The target was the purine-binding chemotaxis protein CheW from Rhodobacterales.

Target sequence: MWQPWPAGRLPNGLNGNRQHKGMRMTKASRQSSSYEMVLIFRLSGEAFAISVSRVHEILDPIPVTEVPNATAFAPALVNVRGAIVPLIDIRQRLRMQPERPSNSTRLVVLELPVAGIPTRLAIMTDAVEEVAETDISALEPIPDLGSRWPEQYVSGVIRHGSDLAIFLDTENLFCPDPERAA

Starting nanobody, numbered sequentially along the chain: QVQLVESGGGLVQAGGSLRLSCAASRRFFSIFKVAWFRQAPGKEREFVAKISSSGSGTTYGDSVKGRFTISRDKGKNTVYLQMDSLKPEDTAVYYCAAGLSDSGLEPPGEPGYWGQGTQVTVSS

Folding the sequences together gives this model.
């Protein structure tokens, strides 16, 4: 009546030589190693990821108010249920071209520290695809297929099924960088 | 893989009420739009209700409109389906599903995440 697992599957199949006893499962590795929920989204067909812990909410597109003489960092504003939130142009920082809105366009409202102060800001994405769990302490290096992404804005690469997503460094990406703010 | 967990199913007499719950860990749920689907034996899966991430946008299937109410708590960690005036034809396995876009939660779209389901049986 009790059905065991097929022969060779348990108790040591999946955990055999890939046991956490390796580099990721030391006490220090466990505290610095973390599985995070990441949001996968698209910009110009490329897949990107950010930690869901930085995501406040995801909305359909709402009217954008461009700010005359604004910096490239915060060229526009959006009204999120009465709160005025800067719309950040991460495409420029990622060396990407603007895109026109479509049915899949989503506004991602983020909350993260800027100069140590919790700050709400938004980005416009071409699509928001899914949330996945990933080990951000084990990010893979970016494939050497051309250095399209500035290194300071990228933490690594995440494998997601048959797809790859670029894990963004939100701390650097949204920081007013003196190199670029000039 | 993150799992959604439904609860609150059971056996109830016609005309009675049940409240289903759908929960997930962490802030995962707060950014998701959530829907309930149901599947009776020998039938295709049917859309029941949908709620926006903010909780203010709700949509109901025609067969349950006026009898069922979908809601989510202030923390947005749990979504509820209040089912009143239950009928034997409401008997089904009820599934919670979550997606980041409305198209994933409306036919022919497919939600990104599903629970294992909870049985609701309405006796006459």
């Amino acid at each position: 009546m009790w059905q065991p697992w097929p022969a060779g599957r348990l108790p040591n199949g999946l955990n055999g030589n890939r046991q956490h006893k390796g580099m990721r499962m030391t006490k220090a590795s466990r505290q610095s190693s973390s599985y995070e929920m990441v949001l996968i989204f698209r910009l110009s067909g490329e897949a990107f990821a950010i930690s869901v812990s930085r995501v406040h909410e995801i909305l359909d597109p709402i009217p954008v108010t461009e700010v005359p003489n604004a910096t490239a960092f915060a060229p526009a504003l959006v009204n999120v249920r009465g709160a005025i939130v800067p719309l950040i142009d991460i495409r420029q920082r990622l060396r990407m071209q603007p895109e026109r809105p479509s049915n899949s366009t989503r506004l991602v409202v983020l909350e993260l520290p800027v100069a140590g102060i919790p700050t709400r800001l938004a980005i416009m994405t071409d699509a928001v695809e899914e949330v996945a769990e990933t080990d951000i302490s084990a990010l893979e290096p970016i494939p050497d297929l051309g250095s399209r992404w500035p290194e300071q804005y990228v933490s690594g690469v995440i494998r997601h099924g048959s797809d790859l997503a670029i894990f963004l460094d939100t701390e650097n990406l949204f920081c007013p960088d003196p190199e670029r703010a000039a | 893989q993150v799992q959604l967990v439904e609860s609150g199913g059971g056996l109830v007499q016609a005309g009675g009420s049940l409240r289903l719950s759908c929960a997930a860990s962490r802030r995962f749920f707060s950014i998701f739009k959530v829907a309930w689907f149901r599947q009776a034996p020998g039938k295709e899966r049917e859309f029941v209700a949908k709620i926006s991430s903010s909780g203010s946008g709700t949509t109901y299937g025609d067969s349950v409109k006026g009898r069922f109410t979908i809601s989510r708590d202030k923390g947005k960690n749990t979504v509820y389906l209040q089912m009143d005036s239950l009928k034997p034809e409401d008997t089904a396995v009820y599934y919670c599903a979550a997606g980041l876009s409305d198209s994933g939660l409306e036919p022919p779209g497919e939600p990104g995440y599903w629970g294992q389901g909870t049985q609701v049986t309405v006796s006459s």

All structures and changes in binding described here were predicted by computation, and none was measured.

The first mutant carried S54H in CDR2, where the binder's serine had no lasting contact with the target. It ranked higher than the starting design and became the parent sequence. The binder shifted, and the histidine lay against target R81, probably because its ring could span a gap that serine was too short to cross.

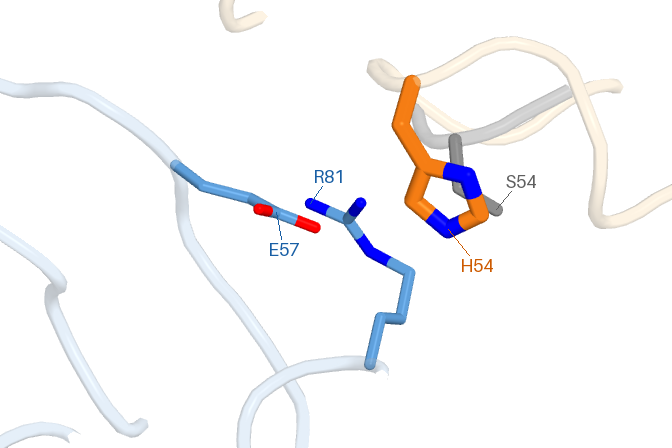
S54H beside target E57 and R81, with the old side chain in gray, the new one in orange and target residues in blue. Dashes in these pictures mark polar contacts in a single prediction; the text follows the consensus of the predictions, so the two can differ.

Next, F32L in CDR1 was combined with L100F, S101V and G112R in CDR3. Binder F32 had rested on target V131, and L100 on target V128, E130 and V131, while S101 only grazed target R106 and G112 target W5. The predicted effect was positive, and all four swaps were kept. In a different pose, F100 added target L39 and I58 to the leucine's contacts, and V101 settled against target I58, L59, D60 and R106. R112 hydrogen-bonded to the target backbone at V128 and E129, whereas L32 had no steady partner. Better burial of nonpolar strand residues plausibly helped, though no single swap could be credited.

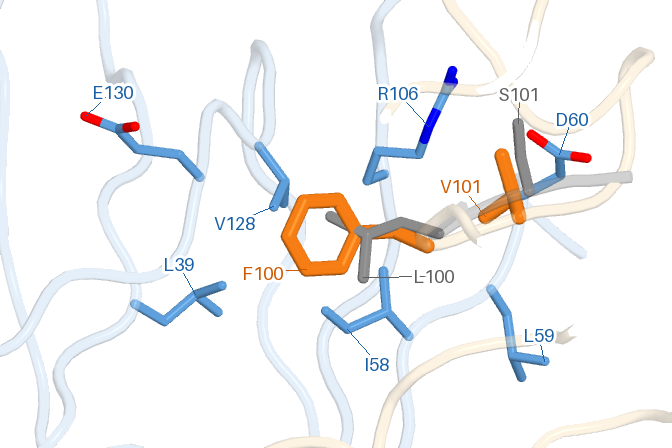
L100F and S101V among target L39, I58, L59, D60, R106, V128 and E130, with the old binder laid onto the new pose.

I31L in CDR1 was then paired with the reversion H54S. Binder I31 had sat against target V52 and V55, and H54 by now touched target H56, E57 and R81, with a hydrogen bond to E57. This mutant ranked far lower and could not be placed reliably on the target. Undoing the histidine probably explained part of the drop. Leucine, which branches differently from isoleucine, may also have fitted the valines less well.

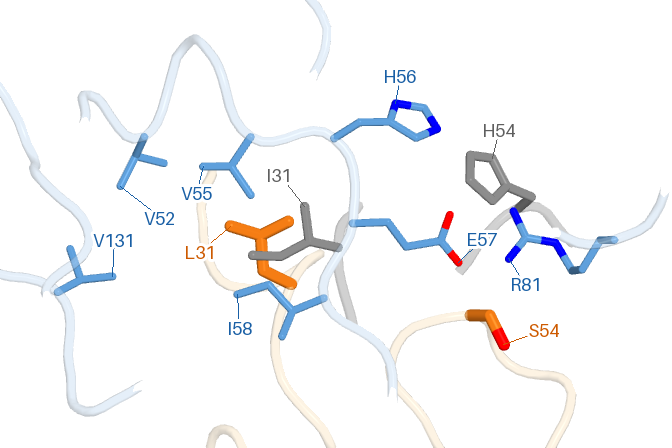
I31L and H54S with target V52, V55, H56, E57, I58, R81 and V131.

The single swap S103P replaced a CDR3 serine that had lightly touched target D60. Its predicted effect was negative. The proline found no stable contact, the pose moved, and binder V101 came away from target I58 and L59. Proline restricts the backbone, so it may have bent the loop out of the shape that seated the nearby valine.

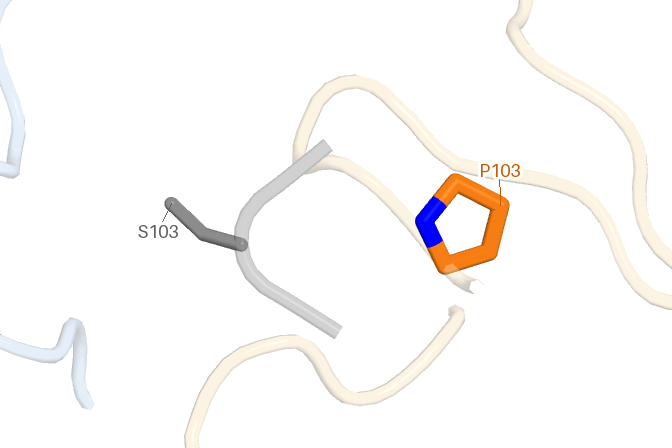
S103P, with the old binder laid onto the new pose and no target residue close enough to draw.

In CDR1, R27D and F28Y were made together. Binder R27 had lacked a steady partner, and F28 had lain across target M37 and V131. The pair ranked higher and entered the parent sequence. With the pose shifted, Y28 kept the same partners and D27 just brushed target V52. An aromatic ring seemed to suit this nonpolar patch with or without a hydroxyl, but the contacts did not explain the gain.

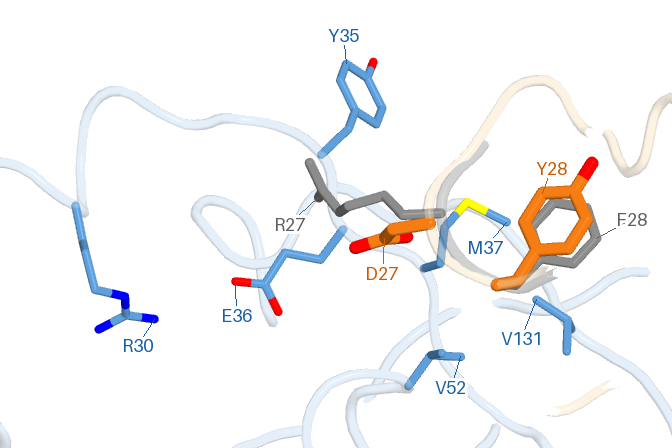
F28Y and R27D near target Y35, E36, M37, V52 and V131.

Another mutant combined Y28F, S103K and Y113N. In the parent sequence, Y28 covered target M37 and V131, S103 hydrogen-bonded to target D60, and Y113 in CDR3 hydrogen-bonded to the backbone of target V131. The predicted effect was strongly negative, and no dependable pose emerged. Asparagine may have been too short to reach the backbone as tyrosine did. A lysine near an aspartate might have looked attractive, but any benefit was hidden in the combined result.

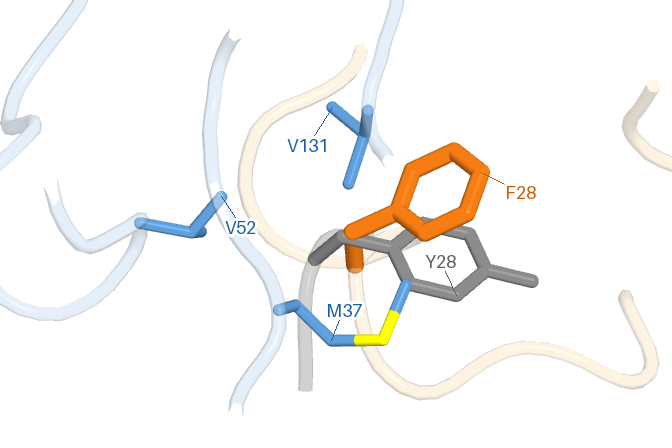
Y28F with target M37, V52 and V131.

Y28F was also tried with S53K, F100Y and R112K. Binder Y28 had the same partners as before, S53 skimmed target E57, and F100 contacted target L39, I58 and V128 through V131. R112 held both the backbone of target E129 and a salt bridge to target E130. The mutant ranked lower. F28 kept its packing, and hydrogen bonds formed from K53 to the backbone of target H56, from Y100 to that of target V131, and from H54 to target R81. However, K112 retained only the backbone bond, and binder Y113 and Q1 lost theirs to target V131 and E133. The new bonds apparently did not repay these losses, and Y100 may have competed with Y113 for the same backbone.

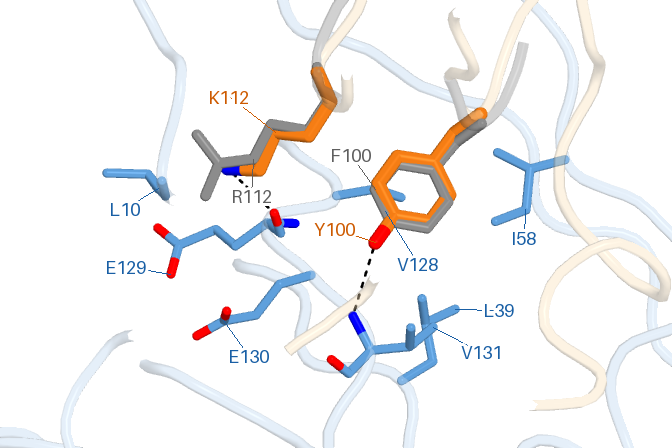
F100Y and R112K near target L39, I58 and V128 through V131, with the old binder laid onto the new pose.

The CDR1 swaps F29L and K33P came next. Binder F29 had made no persistent contact, while K33 had hydrogen-bonded to the backbone of target I58. Together they ranked far lower, leaving the binder's placement uncertain. Proline could not donate a hydrogen bond and may have strained the loop in this sequence, although this mutant alone could not separate the two swaps.

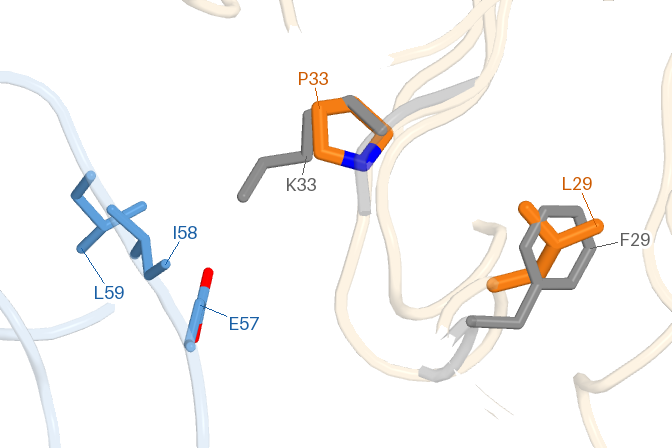
K33P and F29L near target E57, I58 and L59, with the mutant laid onto the earlier pose.

R26G in CDR1 was tested alongside Y113I. Binder R26 had leaned on target M37 and formed a salt bridge with target E133, and Y113 had bonded to the backbone of target V131. A large negative effect was predicted. Neither replacement kept a steady contact, and the shifted binder also lost the links from Q1 to target E133, H54 to target R81 and R112 to target E130. Removing long polar side chains from both loops probably loosened their hold along the target strand.

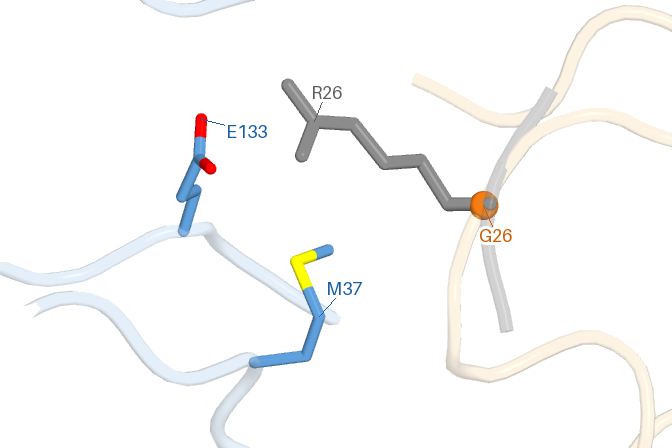
R26G with target M37 and E133.

F29L was then made by itself, at a binder position with no regular target partner. It ranked higher and was carried forward. The leucine made no steady contact either, and the altered pose lost the hydrogen bonds from binder Q1 to target E133 and from S103 to target D60. The contacts therefore did not account for the gain, which may have come from how CDR1 was packed internally. The result did point to K33P as the harmful member of the earlier pair.

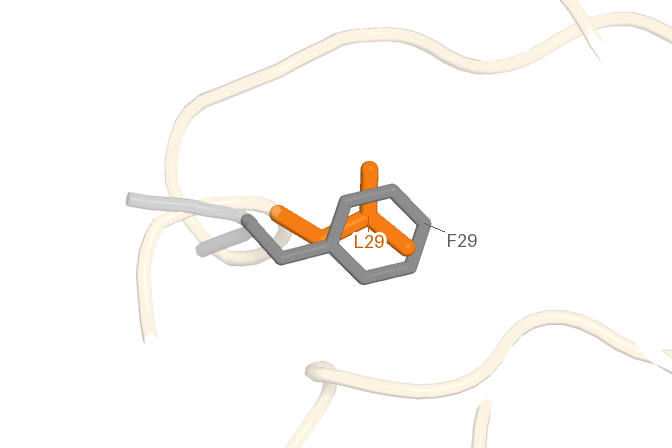
F29L, with the old binder laid onto the new pose and no target residue within drawing range.

The following mutant spread its swaps over all three loops: D27R, S56G and P107D. Binder D27 had only glancing contact with target M37 and V52, and neither S56 nor P107 engaged the target consistently. It ranked far lower than the parent sequence. None of the new residues found a lasting partner, although the pose shifted and binder F100 gained contact with target E129. Nothing in these contacts explained so large a fall.

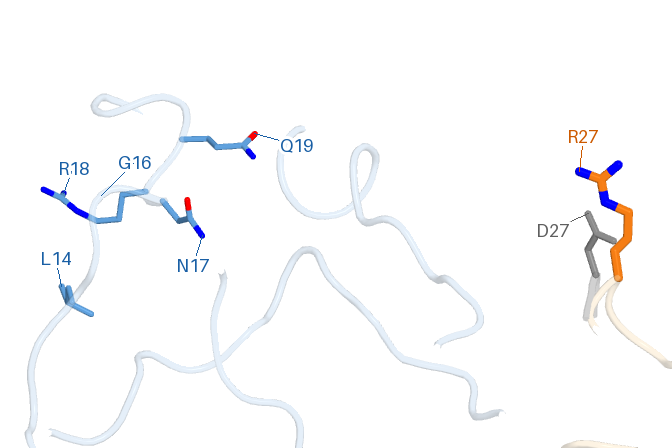
D27R with target L14, G16, N17, R18 and Q19.

D27R was next joined by K33P. In the parent sequence, D27 lay at the fringe of target M37 and V52, and K33 now only grazed target I58. The predicted effect was negative by a wide margin, with no trustworthy pose to inspect. Since little direct contact was at stake, a change in the shape of CDR1 was a possible cause.

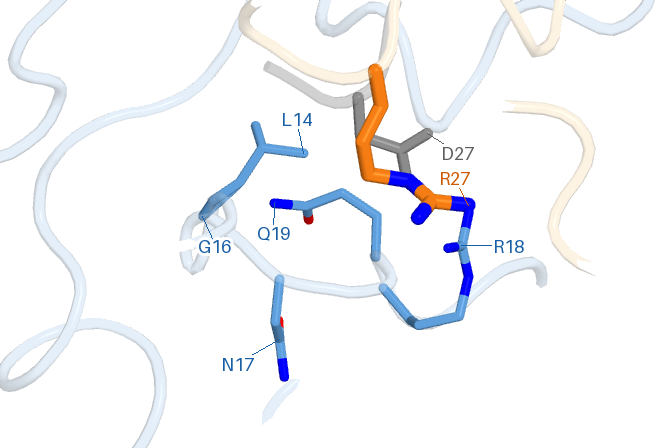
D27R near target L14 and G16 through Q19, with the mutant laid onto the earlier pose.

D27R, K33P and P107D were then applied together to the same parent sequence, in which D27 and K33 made those marginal contacts and P107 had no steady one. This mutant ranked higher, and all three swaps were retained. R27 brushed target V52, while P33 and D107 had no stable partners. As the pose shifted, binder S103 regained its hydrogen bond to target D60, and F100 picked up target E129 but left L39 and V131. Only P107D distinguished this mutant from the preceding one, yet it had also appeared in a mutant that ranked far lower. The swaps thus seemed to depend on one another, perhaps through loop conformation.

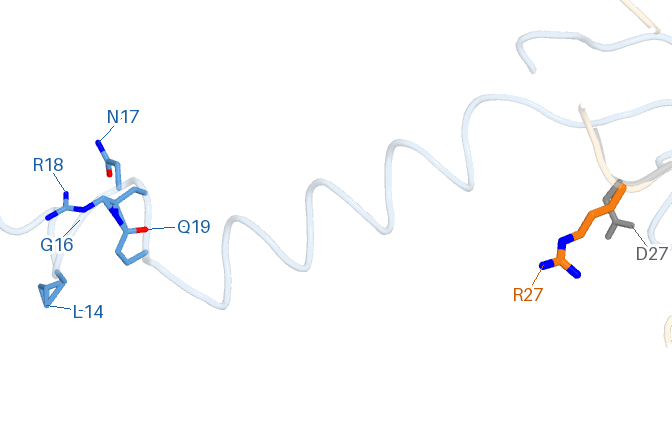
D27R alongside target L14, G16, N17, R18 and Q19.

A further mutant carried R26V, F100Y and Y113F. Binder R26 had touched target M37 and paired with the charge of E133, F100 had covered target I58 and V128 through E130, and Y113 had bonded to the backbone of target V131. The combination ranked far lower. V26 kept only M37, and F113 lost steady contact. Y100 preserved the ring's packing and added hydrogen bonds to the target backbone at E129 and V131. These apparently could not make up for the missing salt bridge and Y113 hydroxyl, though each swap's share was unknown.

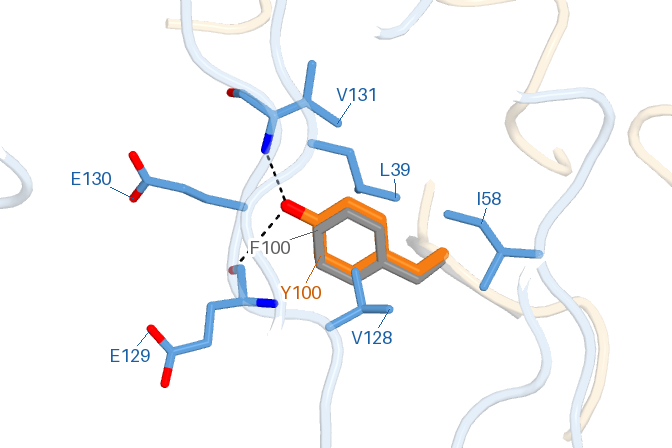
F100Y among target L39, I58, V128, E129, E130 and V131.

S53G and Y113A changed a binder serine that had barely reached target E57 and the tyrosine bonded to the backbone of target V131. Their predicted effect was strongly negative. Neither small residue held on to the target, the pose moved, and binder F100 parted from target I58. Loss of the tyrosine was the likelier cause, given the other mutants at that position, but glycine could also have made CDR2 more flexible.

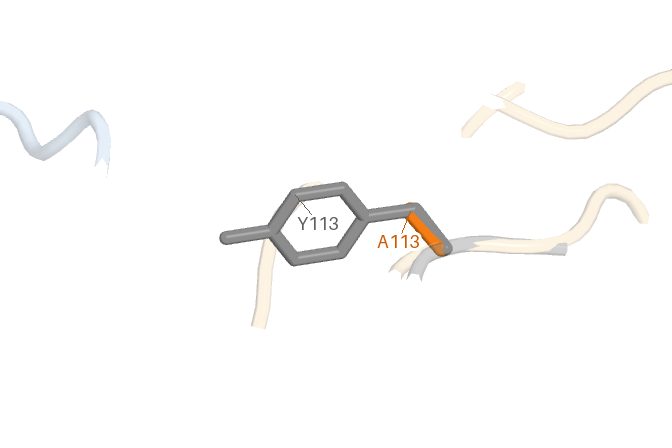
Y113A, with the old binder laid onto the new pose and no target residue near enough to show.

L32Q replaced a CDR1 leucine in faint contact with target I58. The mutant ranked lower and was not kept. The pose shifted, and the glutamine only skimmed target V131. A polar amide may have been poorly suited to these nonpolar surroundings, although such light contacts offered little evidence.

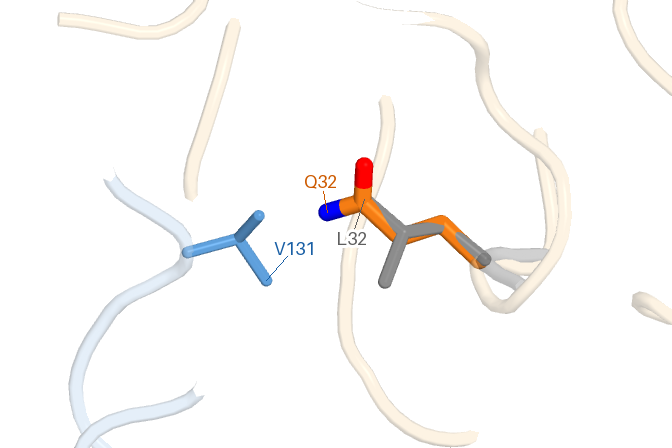
L32Q beside target V131, with the old binder laid onto the new pose.

The best design overall was the mutant that combined D27R, K33P and P107D: QVQLVESGGGLVQAGGSLRLSCAASRRYLSILPVAWFRQAPGKEREFVAKISSHGSGTTYGDSVKGRFTISRDKGKNTVYLQMDSLKPEDTAVYYCAAGFVDSGLEDPGEPRYWGQGTQVTVSS

It ranked far higher than the starting nanobody, and its interface was predicted with confidence. It differed from the start by F28Y, F29L, F32L, K33P, S54H, L100F, S101V, P107D and G112R, with position 27 back at its original arginine.

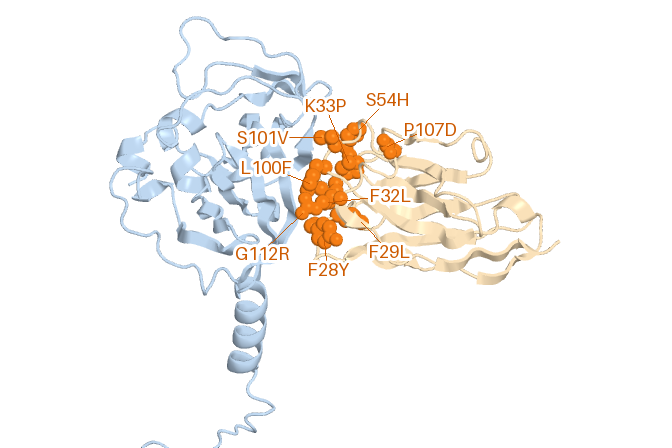
The whole final complex, with the target in pale blue, the binder in pale orange and side chains that differ from the start as orange spheres.

The predictions favored a binder that covered the nonpolar side chains of CheW's strands and hydrogen-bonded to the backbone beside them. In CDR3, that meant phenylalanine at 100 over target I58 and V128 through E130, and a compact valine at 101 against target I58, L59, D60 and R106. Around these, the binder's small polar S103 bonded to target D60, its long R112 to the backbone of target E129, and its Y113 to the backbone of target V131.

In the other loops, the favored designs placed arginine at 26 against target E133, an aromatic ring at 28 on target M37 and V131, isoleucine at 31 on target V52 and V55, and histidine at 54 against target R81.

The predictions argued against replacing binder Y113: every mutant that did so ranked far lower, although each carried other swaps too. They also disfavored proline at 103, glutamine at 32, and the combinations that removed R26 or put tyrosine at 100, even when new hydrogen bonds formed. Binder positions 29, 33 and 107 mattered despite having little direct contact in the best design, and P33 and D107 were favored only together, alongside R27.